Designing a minibinder against a tail assembly chaperone

The target is a tail assembly chaperone protein, or possibly one domain of it. Its binding site is mostly helical, with exposed hydrophobic side chains among polar ones. All structures and outcomes here are computed, and none rests on a binding measurement.

Target sequence: MTKNLTLPSGKTATIRDGKGKDLLQAQIKAKNSEEIPYALIAELCEIEGQNLVYEDILEMDLSDVIALQAEISGKFPQSLTAKA

Starting binder, 85 residues: MERERARRLARRFFLRLLSGILPLFARAIDEHGSPRVRPKGEGILEKLKSVAREVEDVDDDEERARRIEKAARYISEFAEILSSS

The predicted pose of the binder on its target:
């Protein structure tokens, strides 16, 4: 399932549901814990129809990044714990 | 099935994700926080720090899931407060 979001900057983002492999990929690509939120956005999101690489997301407006994190984090309880 | 191992990995990942989210939110307060918004943002950040420790300390899978849901709600509140500034 995917969700469209209008970011604070006015850009359009598309966010898909994450799976365990997406979380592992984000962890592998991140150099440390502080980079994991950005790596996760790279795995789950398209910005203006484009798959951005981690380095591109580092250059995004901070308010846009936080909006994406809020949407992704709202999905975490189900994808991280629901398999019980 | 590797259900228990998957849950341990998910907990470690979520704690590491929170470790990255906290400095990100602190930067957002510094760059975008007005005098009216800043206290609310800082309050949520402190709640997130507290929940992160709860997730770290809890061994029961259902209790851990509830703490993760709580953290997700705080993250959403922070984004709402910042966007309403």
């Amino acid at each position: 399932m995917t969700k469209n979001l209008t970011l604070p900057s006015g850009k359009t983002a598309t966010i898909r549901d994450g799976k365990g492999k997406d979380l592992l990929q984000a962890q592998i690509k991140a150099k440390n814990s502080e980079e994991i939120p950005y790596a996760l956005i790279a795995e789950l999101c398209e910005i203006e129809g484009q798959n951005l690489v981690y380095e591109d997301i580092l250059e995004m407006d901070l308010s846009d990044v936080i909006a994406l994190q809020a949407e992704i984090s709202g999905k975490f309880p189900q994808s991280l714990t629901a398999k019980a | 099935m590797e259900r228990e191992r998957a849950r341990r990995l998910a907990r470690r990942f979520f704690l590491r994700l929170l470790s990255g989210i906290l400095p990100l939110f602190a930067r957002a307060i510094d760059e975008h926080g007005s005098p009216r918004v800043r206290p609310k943002g800082e309050g949520i950040l402190e709640k997130l720090k507290s929940v992160a420790r709860e997730v770290e300390d809890v061994d029961d899978d259902e209790e851990r899931a509830r703490r993760i849901e709580k953290a997700a709600r705080y993250i959403s509140e922070f984004a709402e407060i910042l966007s309403s500034s």

At the start, the binder's first helix lies along target residues that include I36, L40, I66 and F76, while its third helix meets the stretch from S63 to P77. Each mutant is made from, and compared with, the best design so far, called the template.

Problem 1. Is the E69D mutant predicted to bind the target less well than the template?

Solution. No, about as well. Binder E69, in the third helix, rests against target P77, which the shorter aspartate only grazes. That contact seems to matter little, and the template stays.

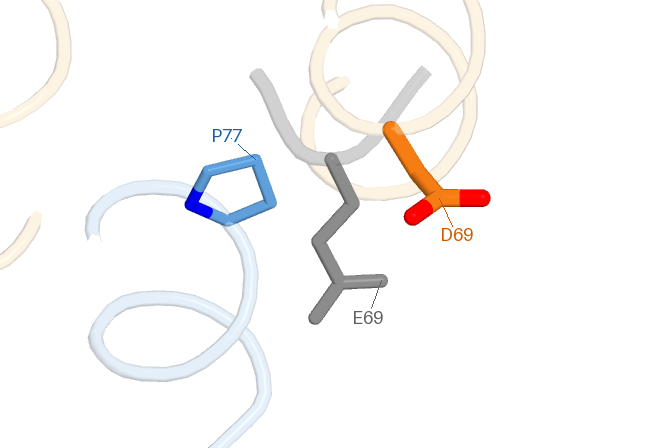
E69D near target P77, with the old side chain gray, the new one orange and target residues blue. Only one of the repeated predictions is pictured each time, with dashes for its possible hydrogen bonds; the description keeps to bonds found in a majority of the models.

Problem 2. What happens to predicted binding with S76R?

Solution. It improves. Binder S76, in the third helix, only brushes target A70. Arginine is long and positively charged, and it forms a salt bridge with target E71, the likely source of the gain. S76R joins the template.

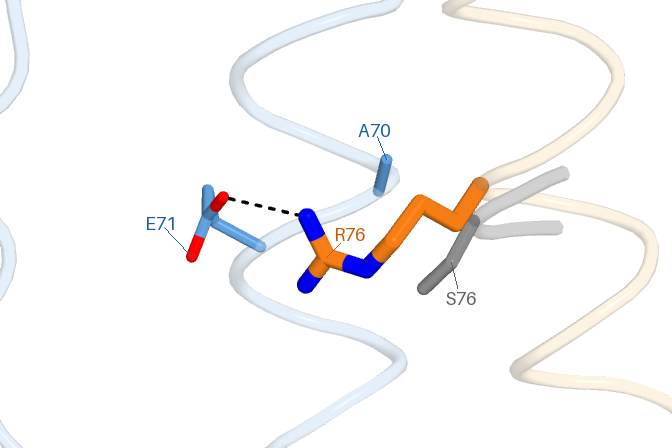
S76R with target A70 and E71.

Problem 3. What consequence do G20N, R27L and A28V together have for predicted binding?

Solution. It becomes much weaker, and the binder cannot be placed reliably. In the template's first helix, G20 lies close to target S33, E34 and P37, R27 hydrogen-bonds to target Y38, and A28 touches target L62. Leucine cannot make that hydrogen bond, and the two enlarged residues may crowd the interface, but their shares cannot be separated.

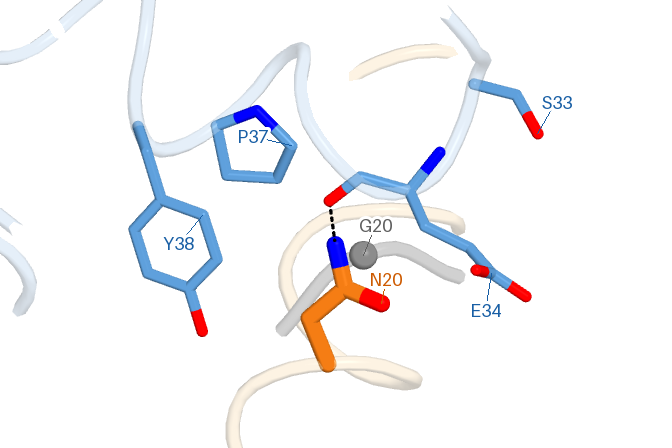
G20N with target S33, E34, P37 and Y38.

Problem 4. How does the combination of F13Y, G20Y and L24K look for predicted binding?

Solution. Very poor, with no dependable model of the complex. Binder F13 normally nestles among target L23, Q27, L40 and F76, and binder L24 covers target V65 and I66. The mutations bring a hydroxyl and a charge to largely hydrophobic surfaces, and a large ring replaces glycine. Any of these could be responsible.

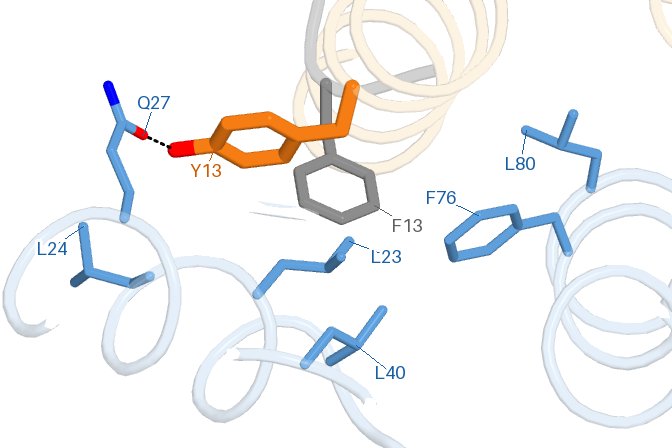
F13Y with target L23, Q27, L40 and F76.

Problem 5. Is the I68M mutant predicted to bind less well than the template?

Solution. No, about equally well. Binder I68, in the third helix, touches target P77. Methionine keeps that contact and reaches target L80, while binder I21 loses target Q69. Either hydrophobic side chain appears to serve, and isoleucine stays.

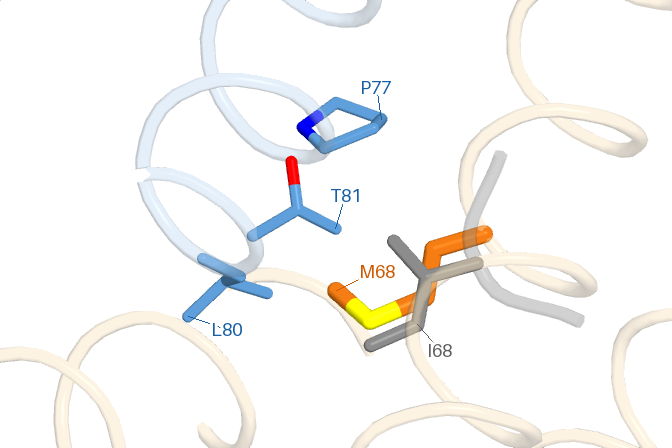
I68M with target P77, L80 and T81.

Problem 6. What happens to predicted binding if we combine S19A, F25N and R76E?

Solution. It gets far weaker, and no bound arrangement is convincing. Alanine cannot keep the hydrogen bond from binder S19 to target S33, and asparagine replaces the hydrophobic ring of F25 against target I66. Glutamate at 76 would repel target E71, the arginine's former partner. Each is a plausible cost, though none is isolated.

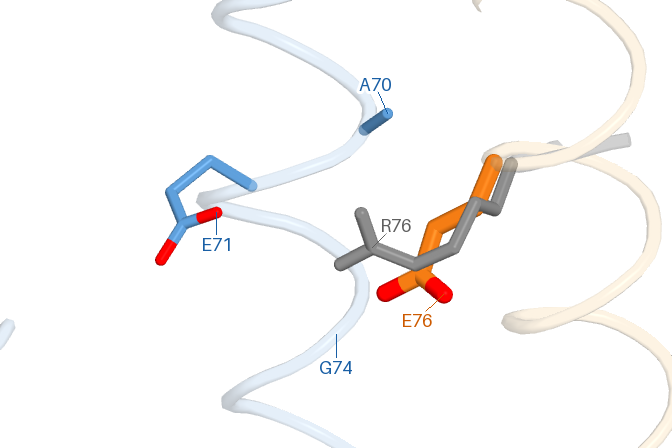
R76E with target A70, E71 and G74.

Problem 7. What consequence does A79S have for predicted binding?

Solution. Essentially none. Binder A79, in the third helix, lightly touches target I66 and A70. Serine does the same and also skims A67. A small hydroxyl seems tolerated here without adding anything, so alanine stays.

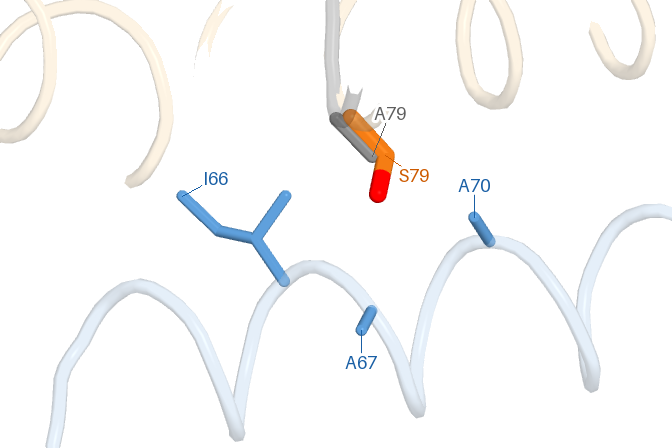
A79S with target I66, A67 and A70.

Problem 8. How does A10L look for predicted binding?

Solution. Unremarkable, with binding about unchanged. Binder A10, in the first helix, touches target L80, and leucine extends to target L23, F76 and S79 as well. The broader contact brings no clear benefit, so the template keeps alanine.

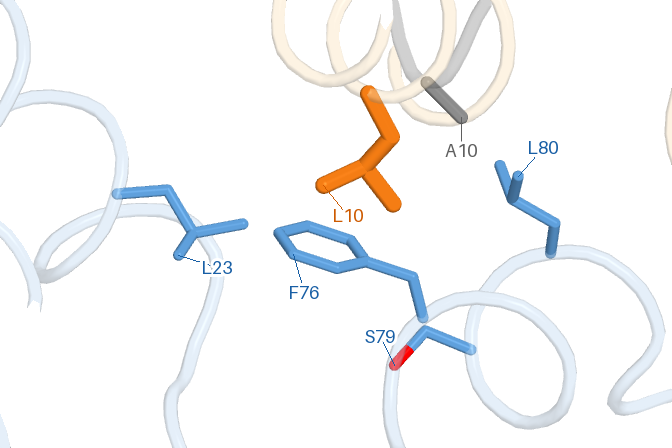
A10L with target L23, F76, S79 and L80.

Problem 9. Is the R27V mutant predicted to bind less well than the template?

Solution. Yes, less well. Binder R27 hydrogen-bonds to target Y38, whereas the short, nonpolar valine only grazes target L62. Neighboring contacts shift too, but the lost hydrogen bond is the simplest explanation. Arginine stays.

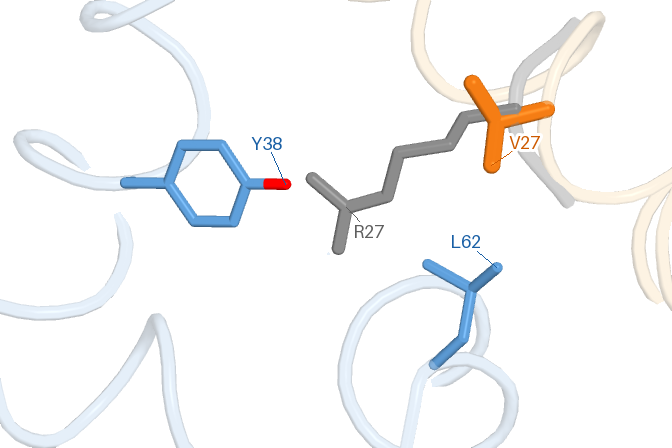
R27V with target Y38 and L62.

Problem 10. What happens to predicted binding with R67L?

Solution. Very little. Neither arginine nor leucine at this third-helix position keeps in contact with the target, which probably explains why removing the charge hardly matters. The mutation is not kept.

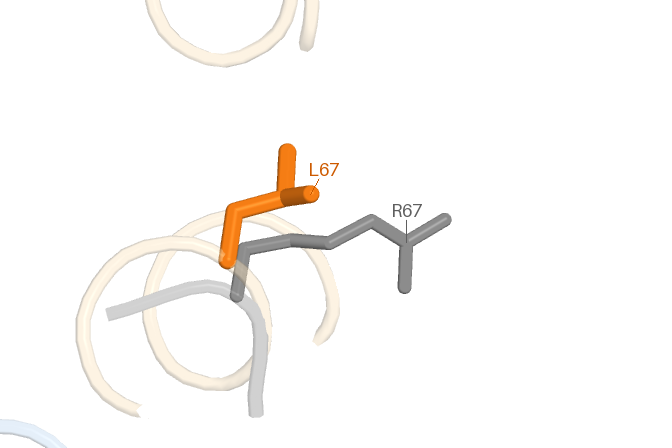
R67L, with no target residue near enough to be drawn.

Problem 11. What consequence does F25L have for predicted binding?

Solution. It stays about the same. Binder F25 lies against target I66, and leucine does too. This spot appears to accept hydrophobic bulk without needing an aromatic ring. The template keeps phenylalanine.

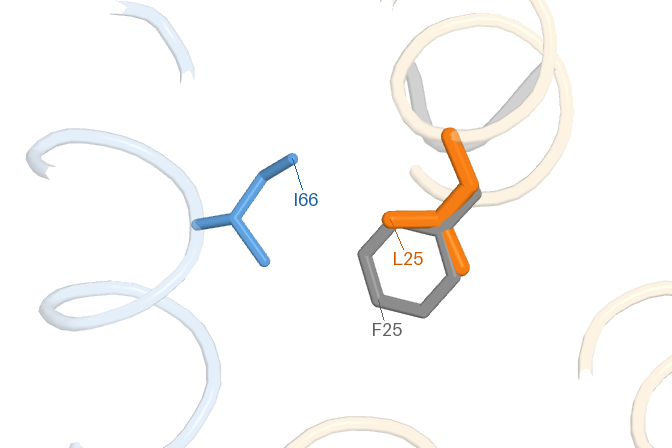
F25L with target I66.

Problem 12. How does the combination of A10L, L45V and S83A look for predicted binding?

Solution. Promising, as binding improves. Binder position 10 touches target L80 before and after, and position 45, in the second helix, has no lasting target contact either way. At 83, serine only brushes target P8, while the less polar alanine settles against it. Since A10L alone changed little, the gain probably needs at least one of the other mutations, but no single one can be credited. All three enter the template.

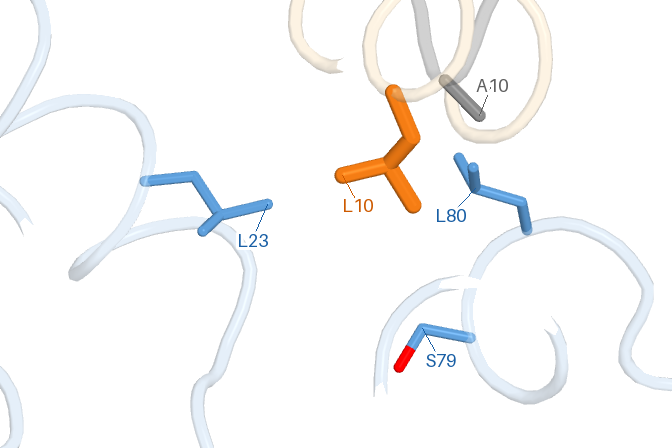
A10L with target L23, S79 and L80.

Problem 13. Is the F78V mutant predicted to bind less well than the template?

Solution. Yes, far less well, and its position on the target becomes uncertain. Binder F78, in the third helix, presses against target I66. Valine is much smaller and less suited to helices, so it may leave a gap or unsettle the binder's own fold. Phenylalanine stays.

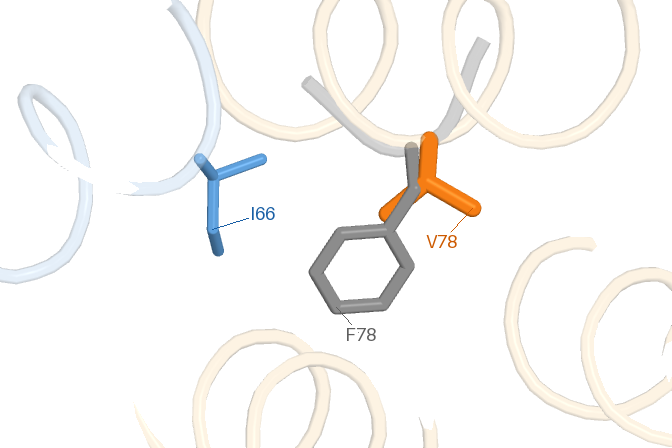
F78V with target I66.

Problem 14. What happens to predicted binding with I21W, F25M and F78Y together?

Solution. It falls sharply, leaving no trustworthy complex. In the template, binder I21 meets target Q69, while F25 and F78 share target I66. Tryptophan may be too bulky, or the tyrosine hydroxyl may be buried without a partner. Methionine is a milder change but cannot be cleared.

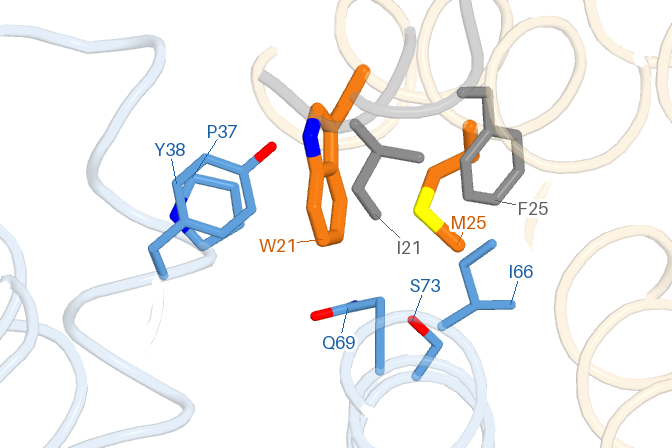
I21W and F25M with target P37, Y38, I66 and Q69.

Problem 15. What consequence does I21N have for predicted binding?

Solution. It becomes much weaker. Binder I21, in the first helix, touches target Q69, and asparagine touches both Q69 and P37, so the contacts alone do not explain the loss. Burying a polar amide in place of a hydrophobic side chain may be costly. Isoleucine stays.

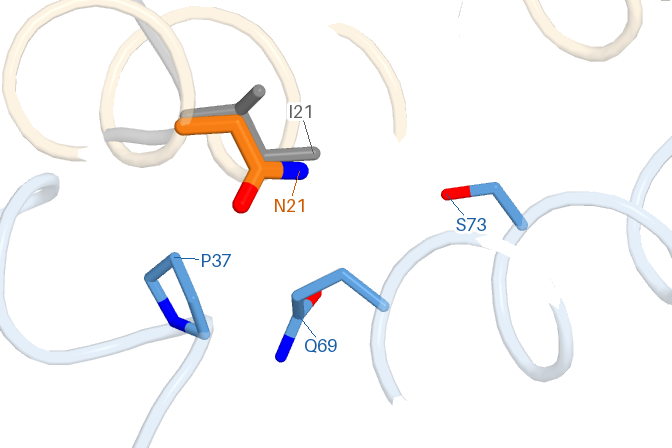
I21N with target P37, Q69 and S73.

Problem 16. How does L17Y look for predicted binding?

Solution. Very promising, with a large improvement. Binder L17, in the first helix, sits among target I36, P37, L40 and F76. Tyrosine keeps these contacts, reaches target Q69 and S73, and hydrogen-bonds to Q69. Its ring probably fills the hydrophobic pocket while its hydroxyl finds a partner at the polar rim. Binder L10 also gains target G20 and L24, and binder F13 gains target L80. L17Y joins the template.

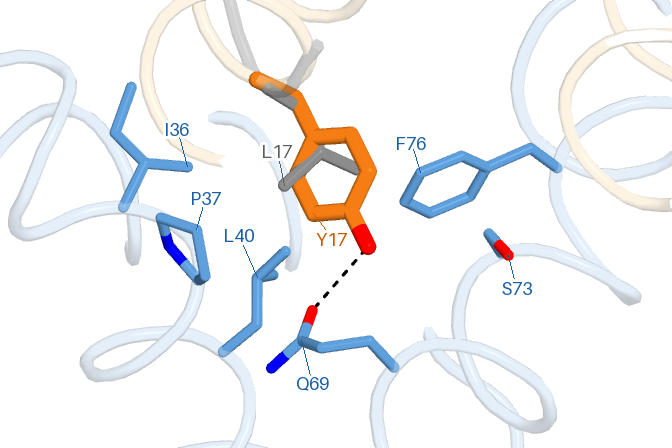
L17Y with target I36, P37, L40, Q69, S73 and F76.

Problem 17. Is the I75V mutant predicted to bind less well than the template?

Solution. Yes, much less well. Binder I75, in the third helix, lies against target Q69 and A70. Valine keeps both and adds S73, so the local contacts do not show why. Farther off, binder F13 and F14 lose target L80, which suggests that the smaller side chain alters how the helices sit. Isoleucine stays.

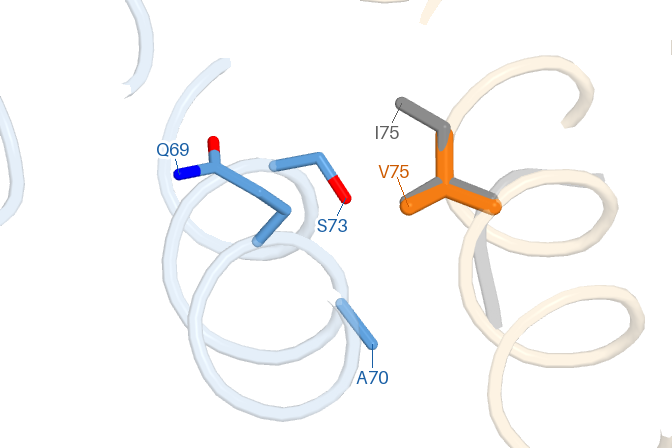
I75V with target Q69, A70 and S73.

Problem 18. What happens to predicted binding if we combine F25L, I68M and I75V?

Solution. It gets weaker. Binder positions 25 and 75 keep their target partners, but M68 holds only F76 where I68 also met P77 and L80. Binder F13 again loses target L80. I75V is the natural suspect, since the other two were neutral on an earlier template, although the contacts do not explain why this loss is milder than with I75V alone. The template stays.

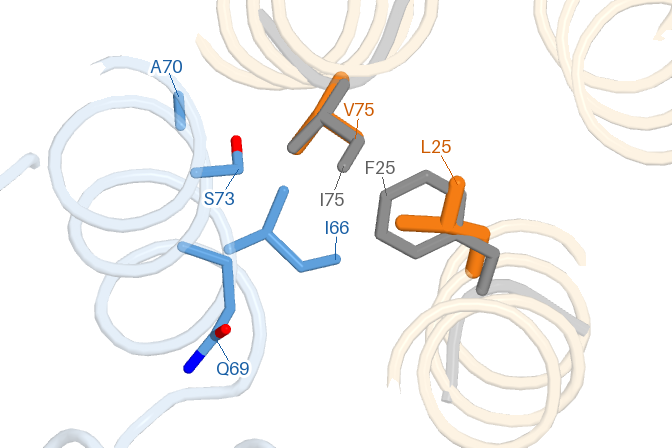
I75V and F25L with target I66, Q69, A70 and S73.

Problem 19. What consequence do L24Q, F25Y and R27F together have for predicted binding?

Solution. It becomes far weaker, and no reliable bound structure emerges. Binder L24 and F25 both cover target I66, and both mutations add polar groups there. Phenylalanine at 27 cannot keep the arginine's hydrogen bond to target Y38. The blame cannot be divided among them.

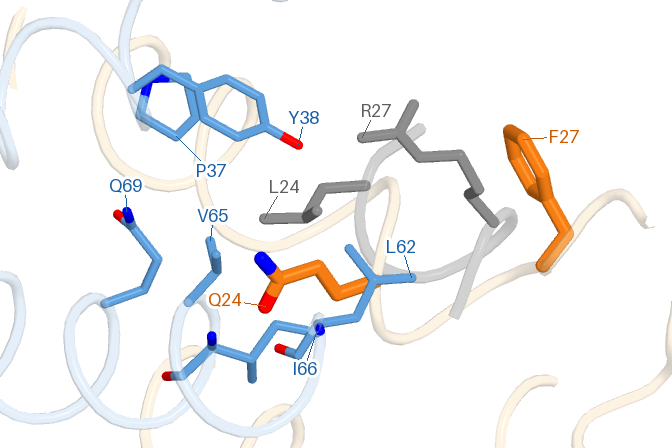
R27F and L24Q, with the mutant laid onto the template's pose, beside target Y38, L62, V65 and I66.

The best design overall comes from Problem 16 and carries A10L, L17Y, L45V, S76R and S83A. It is predicted to bind far better than the starting design, with a confidently modelled interface.

Final sequence: MERERARRLLRRFFLRYLSGILPLFARAIDEHGSPRVRPKGEGIVEKLKSVAREVEDVDDDEERARRIEKAARYIREFAEILASS

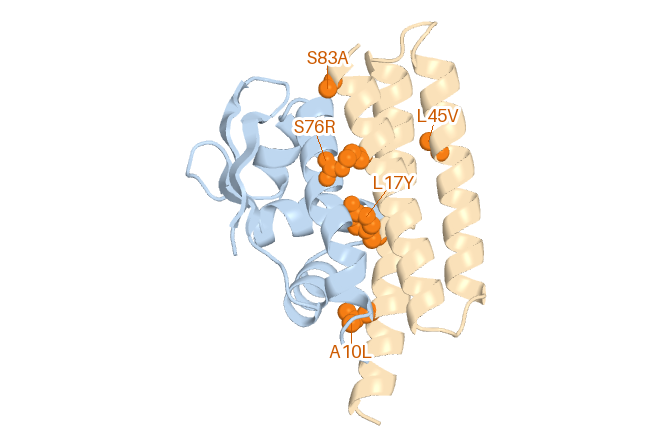
The final complex, with the target pale blue, the binder pale orange and side chains that differ from the start as orange spheres.

For this target, the predictions favor hydrophobic coverage of two patches, supported by well-placed polar partners. Binder L10, F13, F14 and Y17 cover the patch that includes target I36, L40, F76 and L80, with tyrosine at 17 also bonding to target Q69. Binder L24, F25, F78 and L82 cover the patch around target I66. The predictions also favor isoleucine at binder positions 21 and 75, arginine at 27 for target Y38, and arginine at 76 for target E71. Binder positions 67, 69 and 79 tolerate the changes tried, as do 25 and 68 when each changes alone to another hydrophobic residue.

The changes to avoid are shrinking binder I75 or F78, making I21 polar, and giving up the hydrogen bond from R27. On the weaker evidence of combined mutations, the predictions also disfavor enlarging binder G20, placing polar groups against target I66, and setting a negative charge opposite target E71.